Side-chain edits at the interface of a minibinder with PqqD

The starting design is an 80-residue helical minibinder that lies against the strands and neighbouring loops of coenzyme PQQ synthesis protein D (PqqD) from Eubacteriales. All structures and binding outcomes here come from computation, and none has been measured.

Target sequence: MREAKYKMFYAAGNYWIMSCDSSDEQYMTPIIINETGAVIWKYLSECNSLNETAQRLSDFYGITIEDAKADVSLFTDSLRKYGIKYI

Starting design: MSEKEIEEIIDKIAEKLLKAAEENGDGTASAEDYRKLLKQIAKEDPERFQKMVDAYESGKPAQELFELIREYLAEEEKKQ

Backbone model:
Amino acid sequence: MREAKYKMFYAAGNYWIMSCDSSDEQYMTPIIINETGAVIWKYLSECNSLNETAQRLSDFYGITIEDAKADVSLFTDSLRKYGIKYI
Amino acid sequence: MSEKEIEEIIDKIAEKLLKAAEENGDGTASAEDYRKLLKQIAKEDPERFQKMVDAYESGKPAQELFELIREYLAEEEKKQ
């Protein structure tokens, strides 16, 4: 089972991502993501691949797999920008 | 504290949190996003809010304020 390093919380009308480990790692300030990002975050944590994540996103929103893959890629790029190496 | 004093301290704490996030290069949350979260904490967990006020007034680093926020959010998650 993969050990969770970051968690997503819903509060005050926003989805927040924060580090759940306050040990020797550099503290990450919280970031906010939108609802689509929250869905992608959930699927990333449940799926074994980006392709599986994109397929579930495609099914959930009724969009093409190509559009879902683009959305997943944009989201993971934004996470990487904030130092979140989910992949 | 009066309602006006609570709003004033919330504005100050939110500004400190925003500045700390900007220094880290994390620009997703606005001052209003922090104010809404702080108002929710003040209403739902006044003891924790008082700890945040005490830390702010004592000049503690923003990291301590973020840790209090993280603890609040973790407790809220357990309620679901």
């Amino acid at each position: 089972m993969r050990e969770a390093k970051y968690k997503m919380f819903y509060a005050a009308g926003n989805y927040w991502i924060m580090s759940c480990d306050s040990s020797d790692e550099q503290y990450m300030t919280p970031i906010i993501i939108n609802e689509t990002g929250a869905v992608i975050w959930k699927y990333l944590s449940e799926c074994n691949s980006l392709n599986e994540t994109a397929q579930r996103l495609s099914d959930f929103y009724g969009i093409t797999i190509e559009d879902a893959k683009a959305d997943v890629s944009l989201f993971t790029d934004s996470l990487r920008k904030y130092g979140i190496k989910y992949i | 504290m009066s309602e006006k004093e609570i709003e004033e301290i919330i504005d100050k704490i939110a500004e400190k949190l925003l500045k700390a996030a900007e220094e880290n290069g994390d620009g997703t949350a606005s001052a209003e996003d922090y104010r809404k979260l702080l108002k929710q904490i003040a209403k739902e967990d006044p003891e924790r809010f008082q700890k945040m006020v005490d830390a702010y007034e004592s000049g503690k680093p923003a990291q301590e304020l973020f840790e209090l926020i993280r603890e609040y959010l973790a407790e809220e998650e357990k309620k679901q």

Residues belong to the binder unless marked as the target's. At the end of helix 1, A21 and N24 rest against target T29. In the following loop, D26 hydrogen-bonds to target T29, while T28 bonds to the backbone of target I32 and contacts target I31, I32 and Y82. Helix 2 places D33, Y34 and L37 around target W16. Helix 4 runs from target Y27 past M18 to F9, where E77 also forms a salt bridge with target K7.

The first variant combines A21N, D26F and T28E, and is predicted to perform worse than the starting design. N21 only grazes target T29 and P30. F26 reaches target S78 and Y82 but gives up the hydrogen bond to target T29, and E28 loses the backbone bond and most of the packing that threonine supplied. New backbone bonds to target Y82 apparently do not compensate, although no single edit can be blamed.

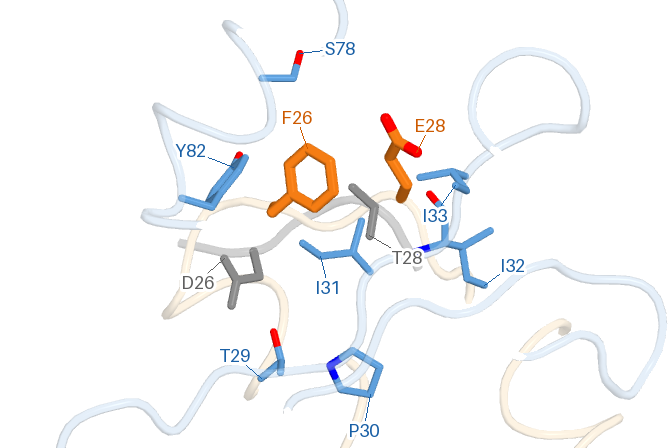
D26F and T28E near target T29, I31, I32 and Y82, with old side chains in gray, new ones in orange and target residues in blue. Only one of the repeated predictions is pictured each time, with dashes for its possible hydrogen bonds; the description keeps to bonds found in a majority of the models.

For D26N, the computed verdict is a gain. N26 keeps the hydrogen bond to target T29 and the contact with target I31, and adds a bond to the backbone of target P30. Asparagine is about the size of aspartate, but its amide can donate a hydrogen bond to a backbone carbonyl, which probably explains the benefit. D26N is carried forward.

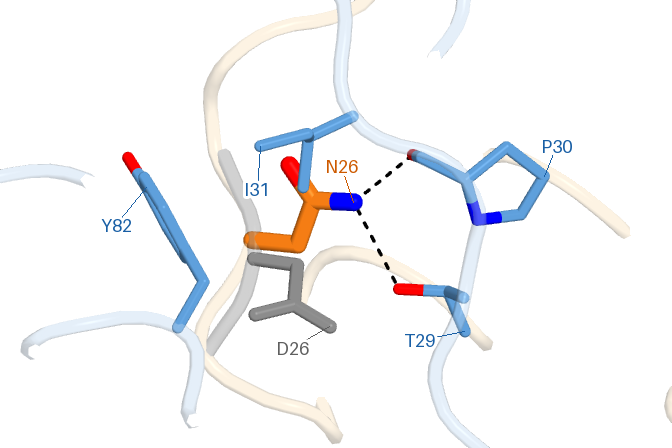
D26N beside target T29, P30, I31 and Y82.

Judged against the best design so far, N24Q improves predicted binding. N24 simply leans on target T29, whereas Q24 hydrogen-bonds to that residue and to the backbone of target Y27 and T29, and also contacts target M28. The extra methylene seems to bring the amide within reach of this target loop. N24Q is retained alongside D26N.

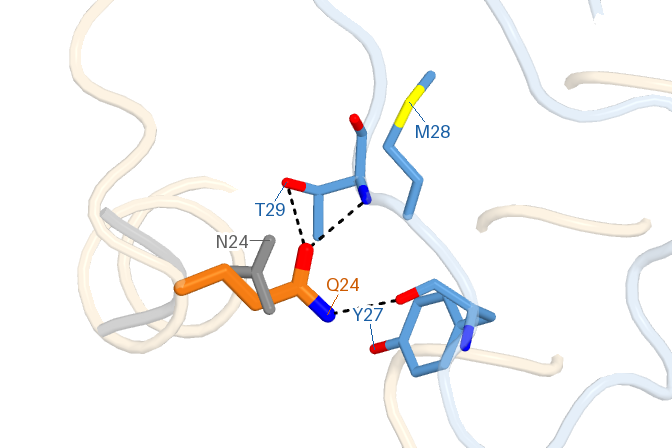
N24Q beside target Y27, M28 and T29.

K51R is inconsequential for predicted binding. Neither lysine nor arginine makes a lasting contact with the target from this position in helix 3, and the charge is unchanged. The edit is not kept.

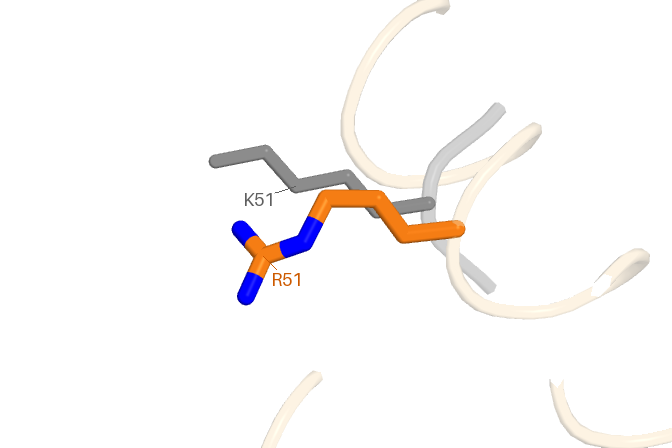
K51R, with no target residue close enough to be drawn.

Under A29V, A62I and L73F together, the interface is expected to become neither stronger nor weaker. V29 adds target W16 to the loop's contact with target I32, while I62 loses a faint contact with target Y27. F73 spreads from target F9 onto A11, W16 and M18. The wider hydrophobic coverage brings no net advantage, and the edits are set aside.

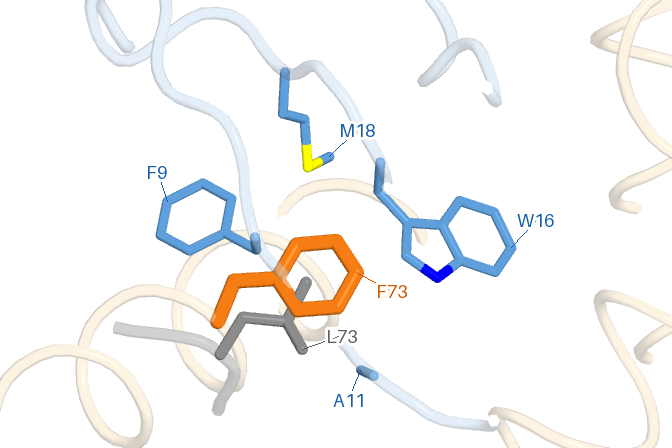
L73F among target F9, A11, W16 and M18.

The Y34E variant is predicted to perform far worse than the best design so far. Y34 lies against target W16, but E34 has no stable partner on the target. Elsewhere, Q24 and N26 both lose hydrogen bonds to target T29. Exchanging an aromatic ring for a carboxylate probably removes packing that also helps hold those residues in position.

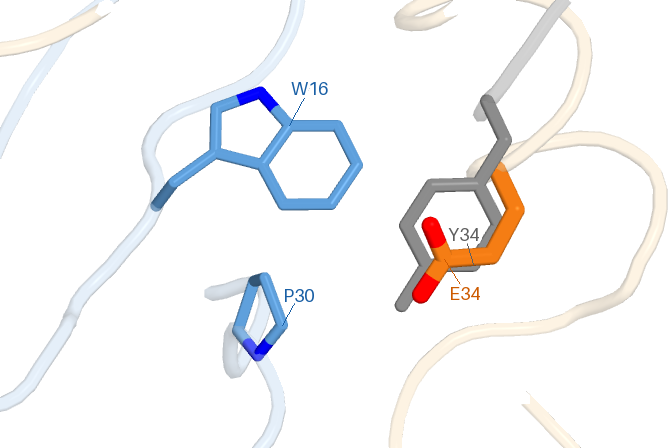
Y34E near target W16 and P30.

For N26K, K36Y and R70V combined, the computed verdict is a large loss. K26 turns toward target Y82, abandoning the bonds to target T29 and P30, and T28 loses its packing against target I32. Y36 settles against target A12, and V70 preserves the contact with target M18. The disrupted loop is the likeliest cause, but this variant does not isolate it.

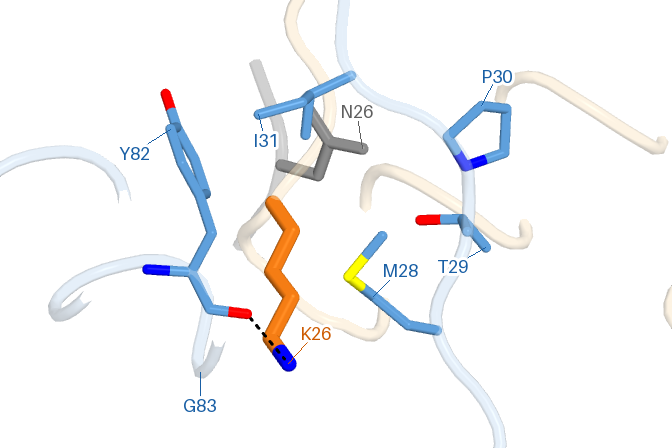
N26K near target T29, P30, I31 and Y82.

Relative to the best design so far, N26S diminishes predicted binding. S26 still hydrogen-bonds to target T29 and now touches target Y82, but it loses the bonds to the backbone of target T29 and P30 and the contact with target I31. Q24 also loses a bond to target T29. A short hydroxyl side chain apparently cannot span the partners that the asparagine amide reaches, so N26 stays.

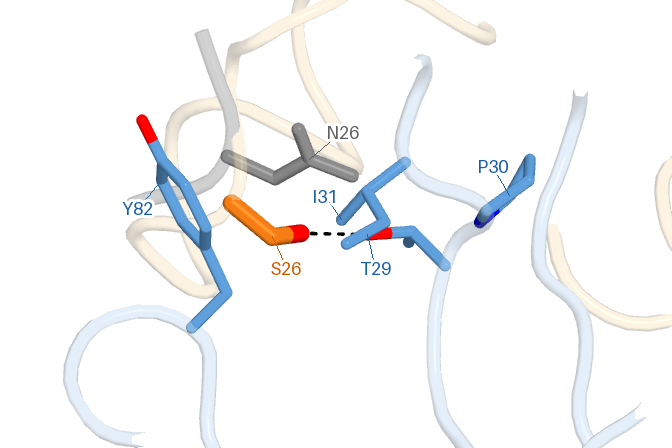
N26S beside target T29, P30, I31 and Y82.

The combination of Q24L, D33W and L73E is very harmful to predicted binding. The variant cannot be placed reliably on the target, so its contacts are unknown. Chemically, L24 lacks the amide that bonded to the target loop, W33 puts a bulky ring where aspartate bonded to target N14, and E73 puts a charge where leucine met target F9. Any of these could contribute.

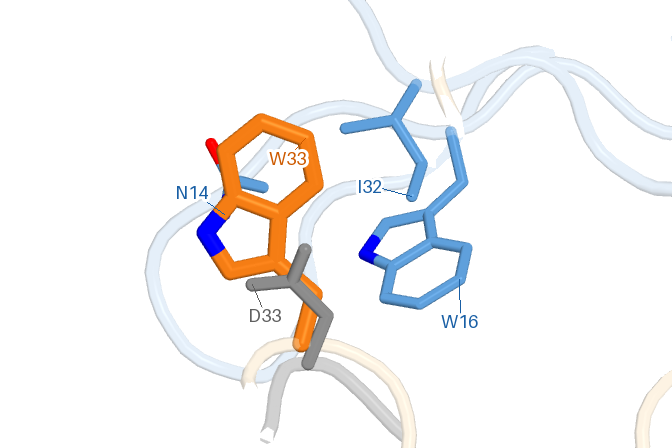
D33W with target N14, W16 and I32.

With G27D, Q63K and E76L, the interface is expected to become stronger. In the loop, a glycine that hardly met target Y82 becomes an aspartate that hydrogen-bonds to it. In helix 4, K63 keeps glutamine's contacts with target Y27 and the backbone of target S22, and adds a salt bridge to target D24. L76 only brushes target Y10 and A11. The new polar pairings are plausible sources of the gain, but the credit belongs to the set, and all three edits are carried forward.

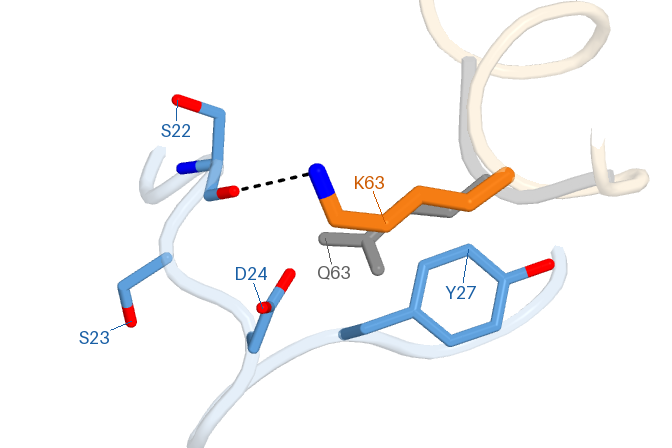
Q63K beside target S22, S23, D24 and Y27.

The variant with D27F, R70F and A74Q is predicted to perform on par with the best design so far. F27 gives up the hydrogen bond to target Y82. In helix 4, F70 extends from target M18 to F9 and C20, and Q74 meets target F9 more fully than alanine did. Added packing may offset the lost bond, or each change may matter little. None is kept.

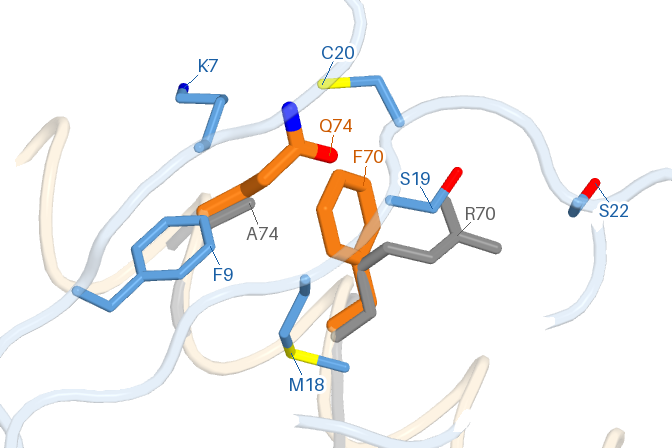
R70F and A74Q near target F9, M18 and C20.

For E67F, the computed verdict is neutral. The glutamate in helix 4 scarcely reaches target S22, while phenylalanine rests against target Y27. D27 also gains a salt bridge to target K81, and R70 bonds to the backbone of target S19 and D21. The contacts do not explain the lack of improvement, and E67 stays.

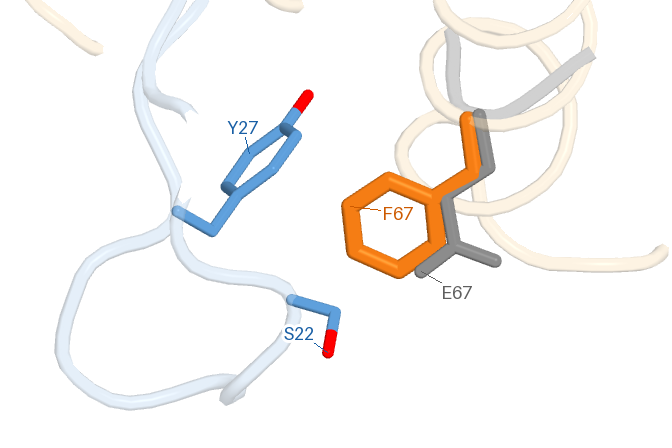
E67F beside target S22 and Y27.

Compared with the best design so far, A29L weakens predicted binding. A29 contacts target I32, and L29 adds target W16, so the contacts alone do not account for the loss. Valine reached the same residues in an earlier, neutral combination. One possibility is that this loop position has limited room and leucine is long enough to strain it.

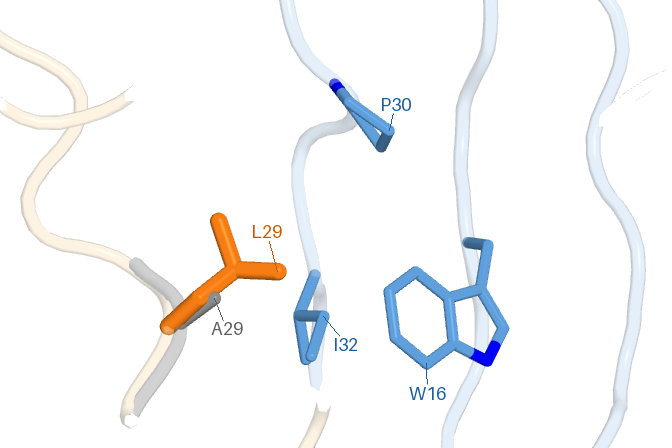
A29L beside target W16, P30 and I32.

L73F on its own makes no appreciable difference to predicted binding. As before, the ring covers target A11, W16 and M18 in addition to target F9, which leucine already touches. This hydrophobic patch seems to accommodate a larger side chain without rewarding it, and leucine is retained.

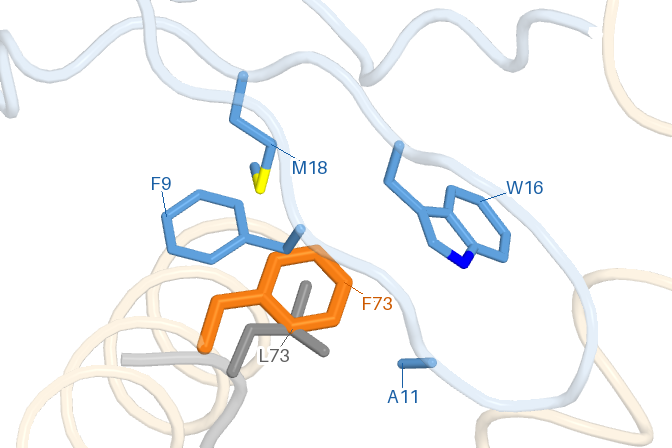
L73F against target F9, A11, W16 and M18.

Under E77K, the modelled interface is about as strong as before. Reversing the charge removes the salt bridge to target K7, but K77 bonds to the backbone of target M8 and still contacts target F9. The salt bridge appears to be dispensable or replaceable. The edit is not adopted.

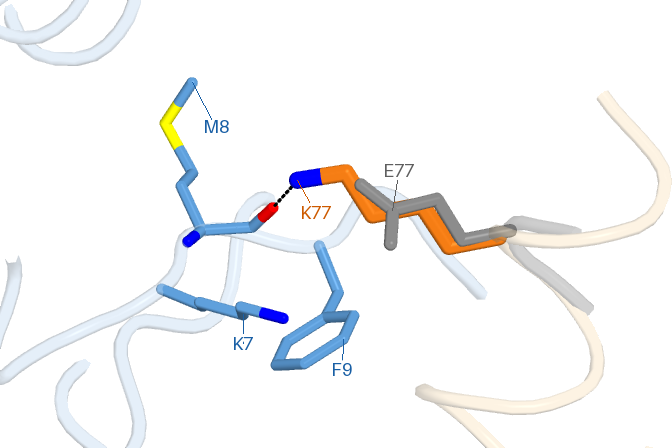
E77K near target K7, M8 and F9.

The D33T variant is predicted to match the best design so far. T33 loses the hydrogen bond to target N14, keeps the contact with target I32 and adds one with target W16. K36 gains a bond to the backbone of target A12, while T28 and A29 shed some packing. These exchanges may roughly cancel, and D33 stays.

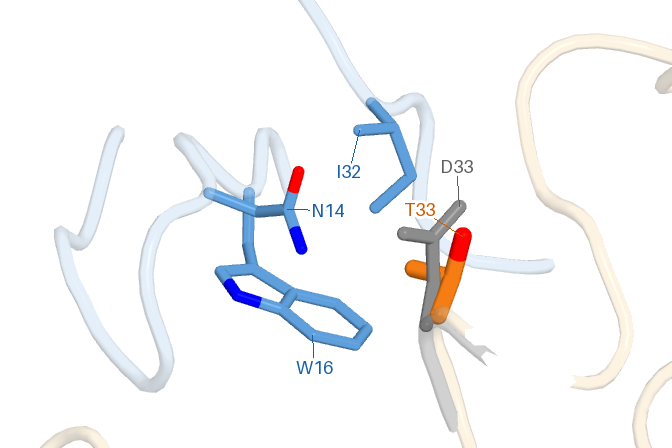
D33T beside target N14, W16 and I32.

For A20I, A21K and Y34N together, the computed verdict is a large loss. In helix 1, I20 remains marginal to the interface and K21 meets target T29 as alanine did. N34, however, retains only a trace of the contact with target W16, and N26 loses its contact with target I31. The parallel with Y34E points to the missing ring, although the helix 1 edits may contribute.

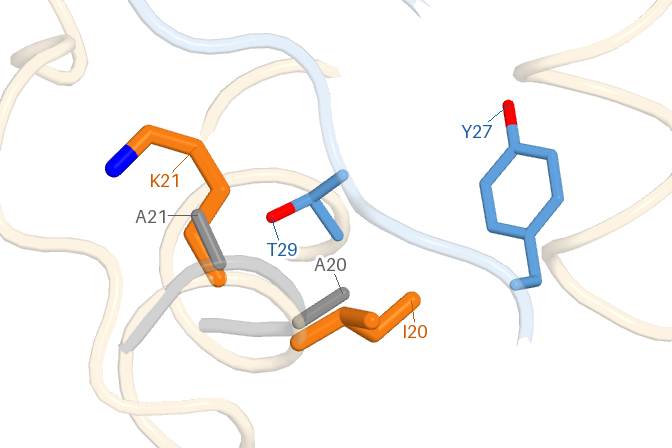
A21K and A20I near target Y27 and T29.

Judged against the best design so far, L73S leaves predicted binding essentially unchanged. Serine still touches target F9. The contacts of L37 with target A12 and of E77 with target F9 disappear, while R70 gains a bond to the backbone of target C20. Since serine, leucine and phenylalanine fare alike, side-chain size seems to matter little here. The edit is not kept.

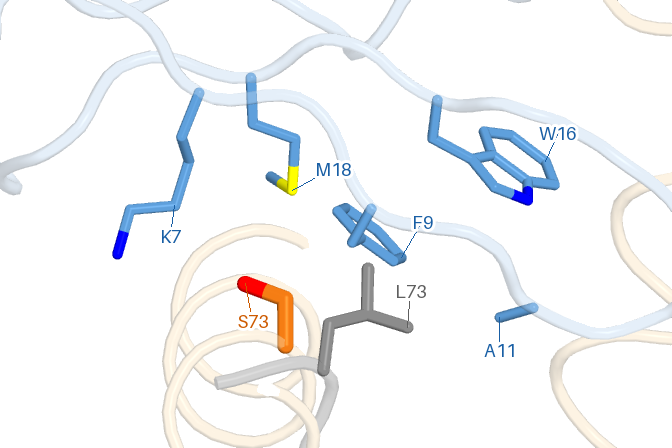
L73S near target K7, F9, A11, W16 and M18.

The combination of L37A, F66Y and I69V is harmful to predicted binding. A37 keeps only faint contact with target A12 and W16, and V69 no longer reaches target M18. Y66 lies against target Y27, T29 and P30, as phenylalanine did. Shortening the two aliphatic side chains probably loosens the hydrophobic packing, though a cost from the added hydroxyl cannot be excluded.

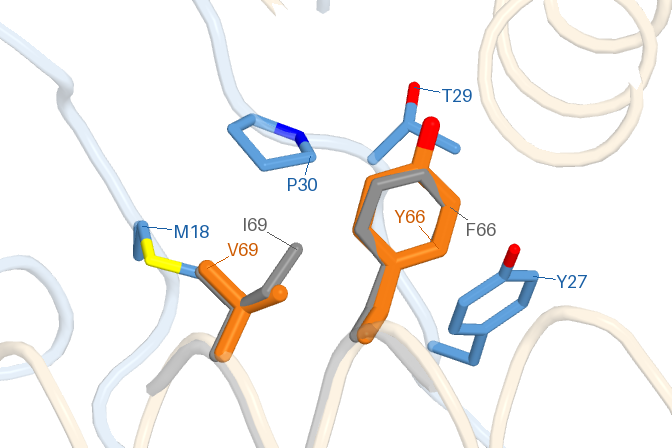
F66Y and I69V near target M18, Y27, T29 and P30.

The best design overall carries N24Q, D26N, G27D, Q63K and E76L. It is predicted to bind far better than the starting design, and its interface is modelled with confidence.

Final design: MSEKEIEEIIDKIAEKLLKAAEEQGNDTASAEDYRKLLKQIAKEDPERFQKMVDAYESGKPAKELFELIREYLAELEKKQ

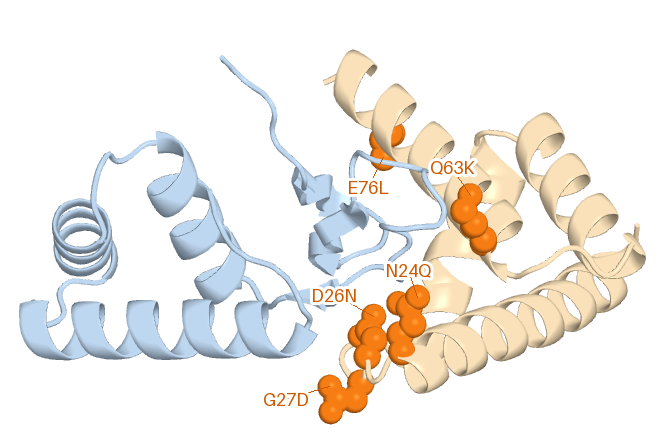
The final complex, with the target in pale blue, the binder in pale orange and the side chains that differ from the start as orange spheres.

The predictions favor a binder that hydrogen-bonds to the target loop from Y27 to P30 and covers target W16. The clearest preferences, each supported by a single edit, are for glutamine at binder position 24, asparagine at 26 and tyrosine over glutamate at 34. Aspartate at 27 facing target Y82, lysine at 63 facing target D24 and leucine at 76 are favored as a group. T28 against the target's I31–I32 strand, and L37 and I69 against target W16 and M18, also appear worth preserving, although they change only in combinations.

The predictions disfavor replacing the ring at 34 with a polar side chain, giving up the amide at 26, and placing leucine at 29. Positions 33, 51, 67, 73 and 77 tolerate the single edits tried without benefiting from them. Extra hydrophobic contact along helix 4 brings no clear predicted gain in itself, whereas amides that reach the target's loop backbone do.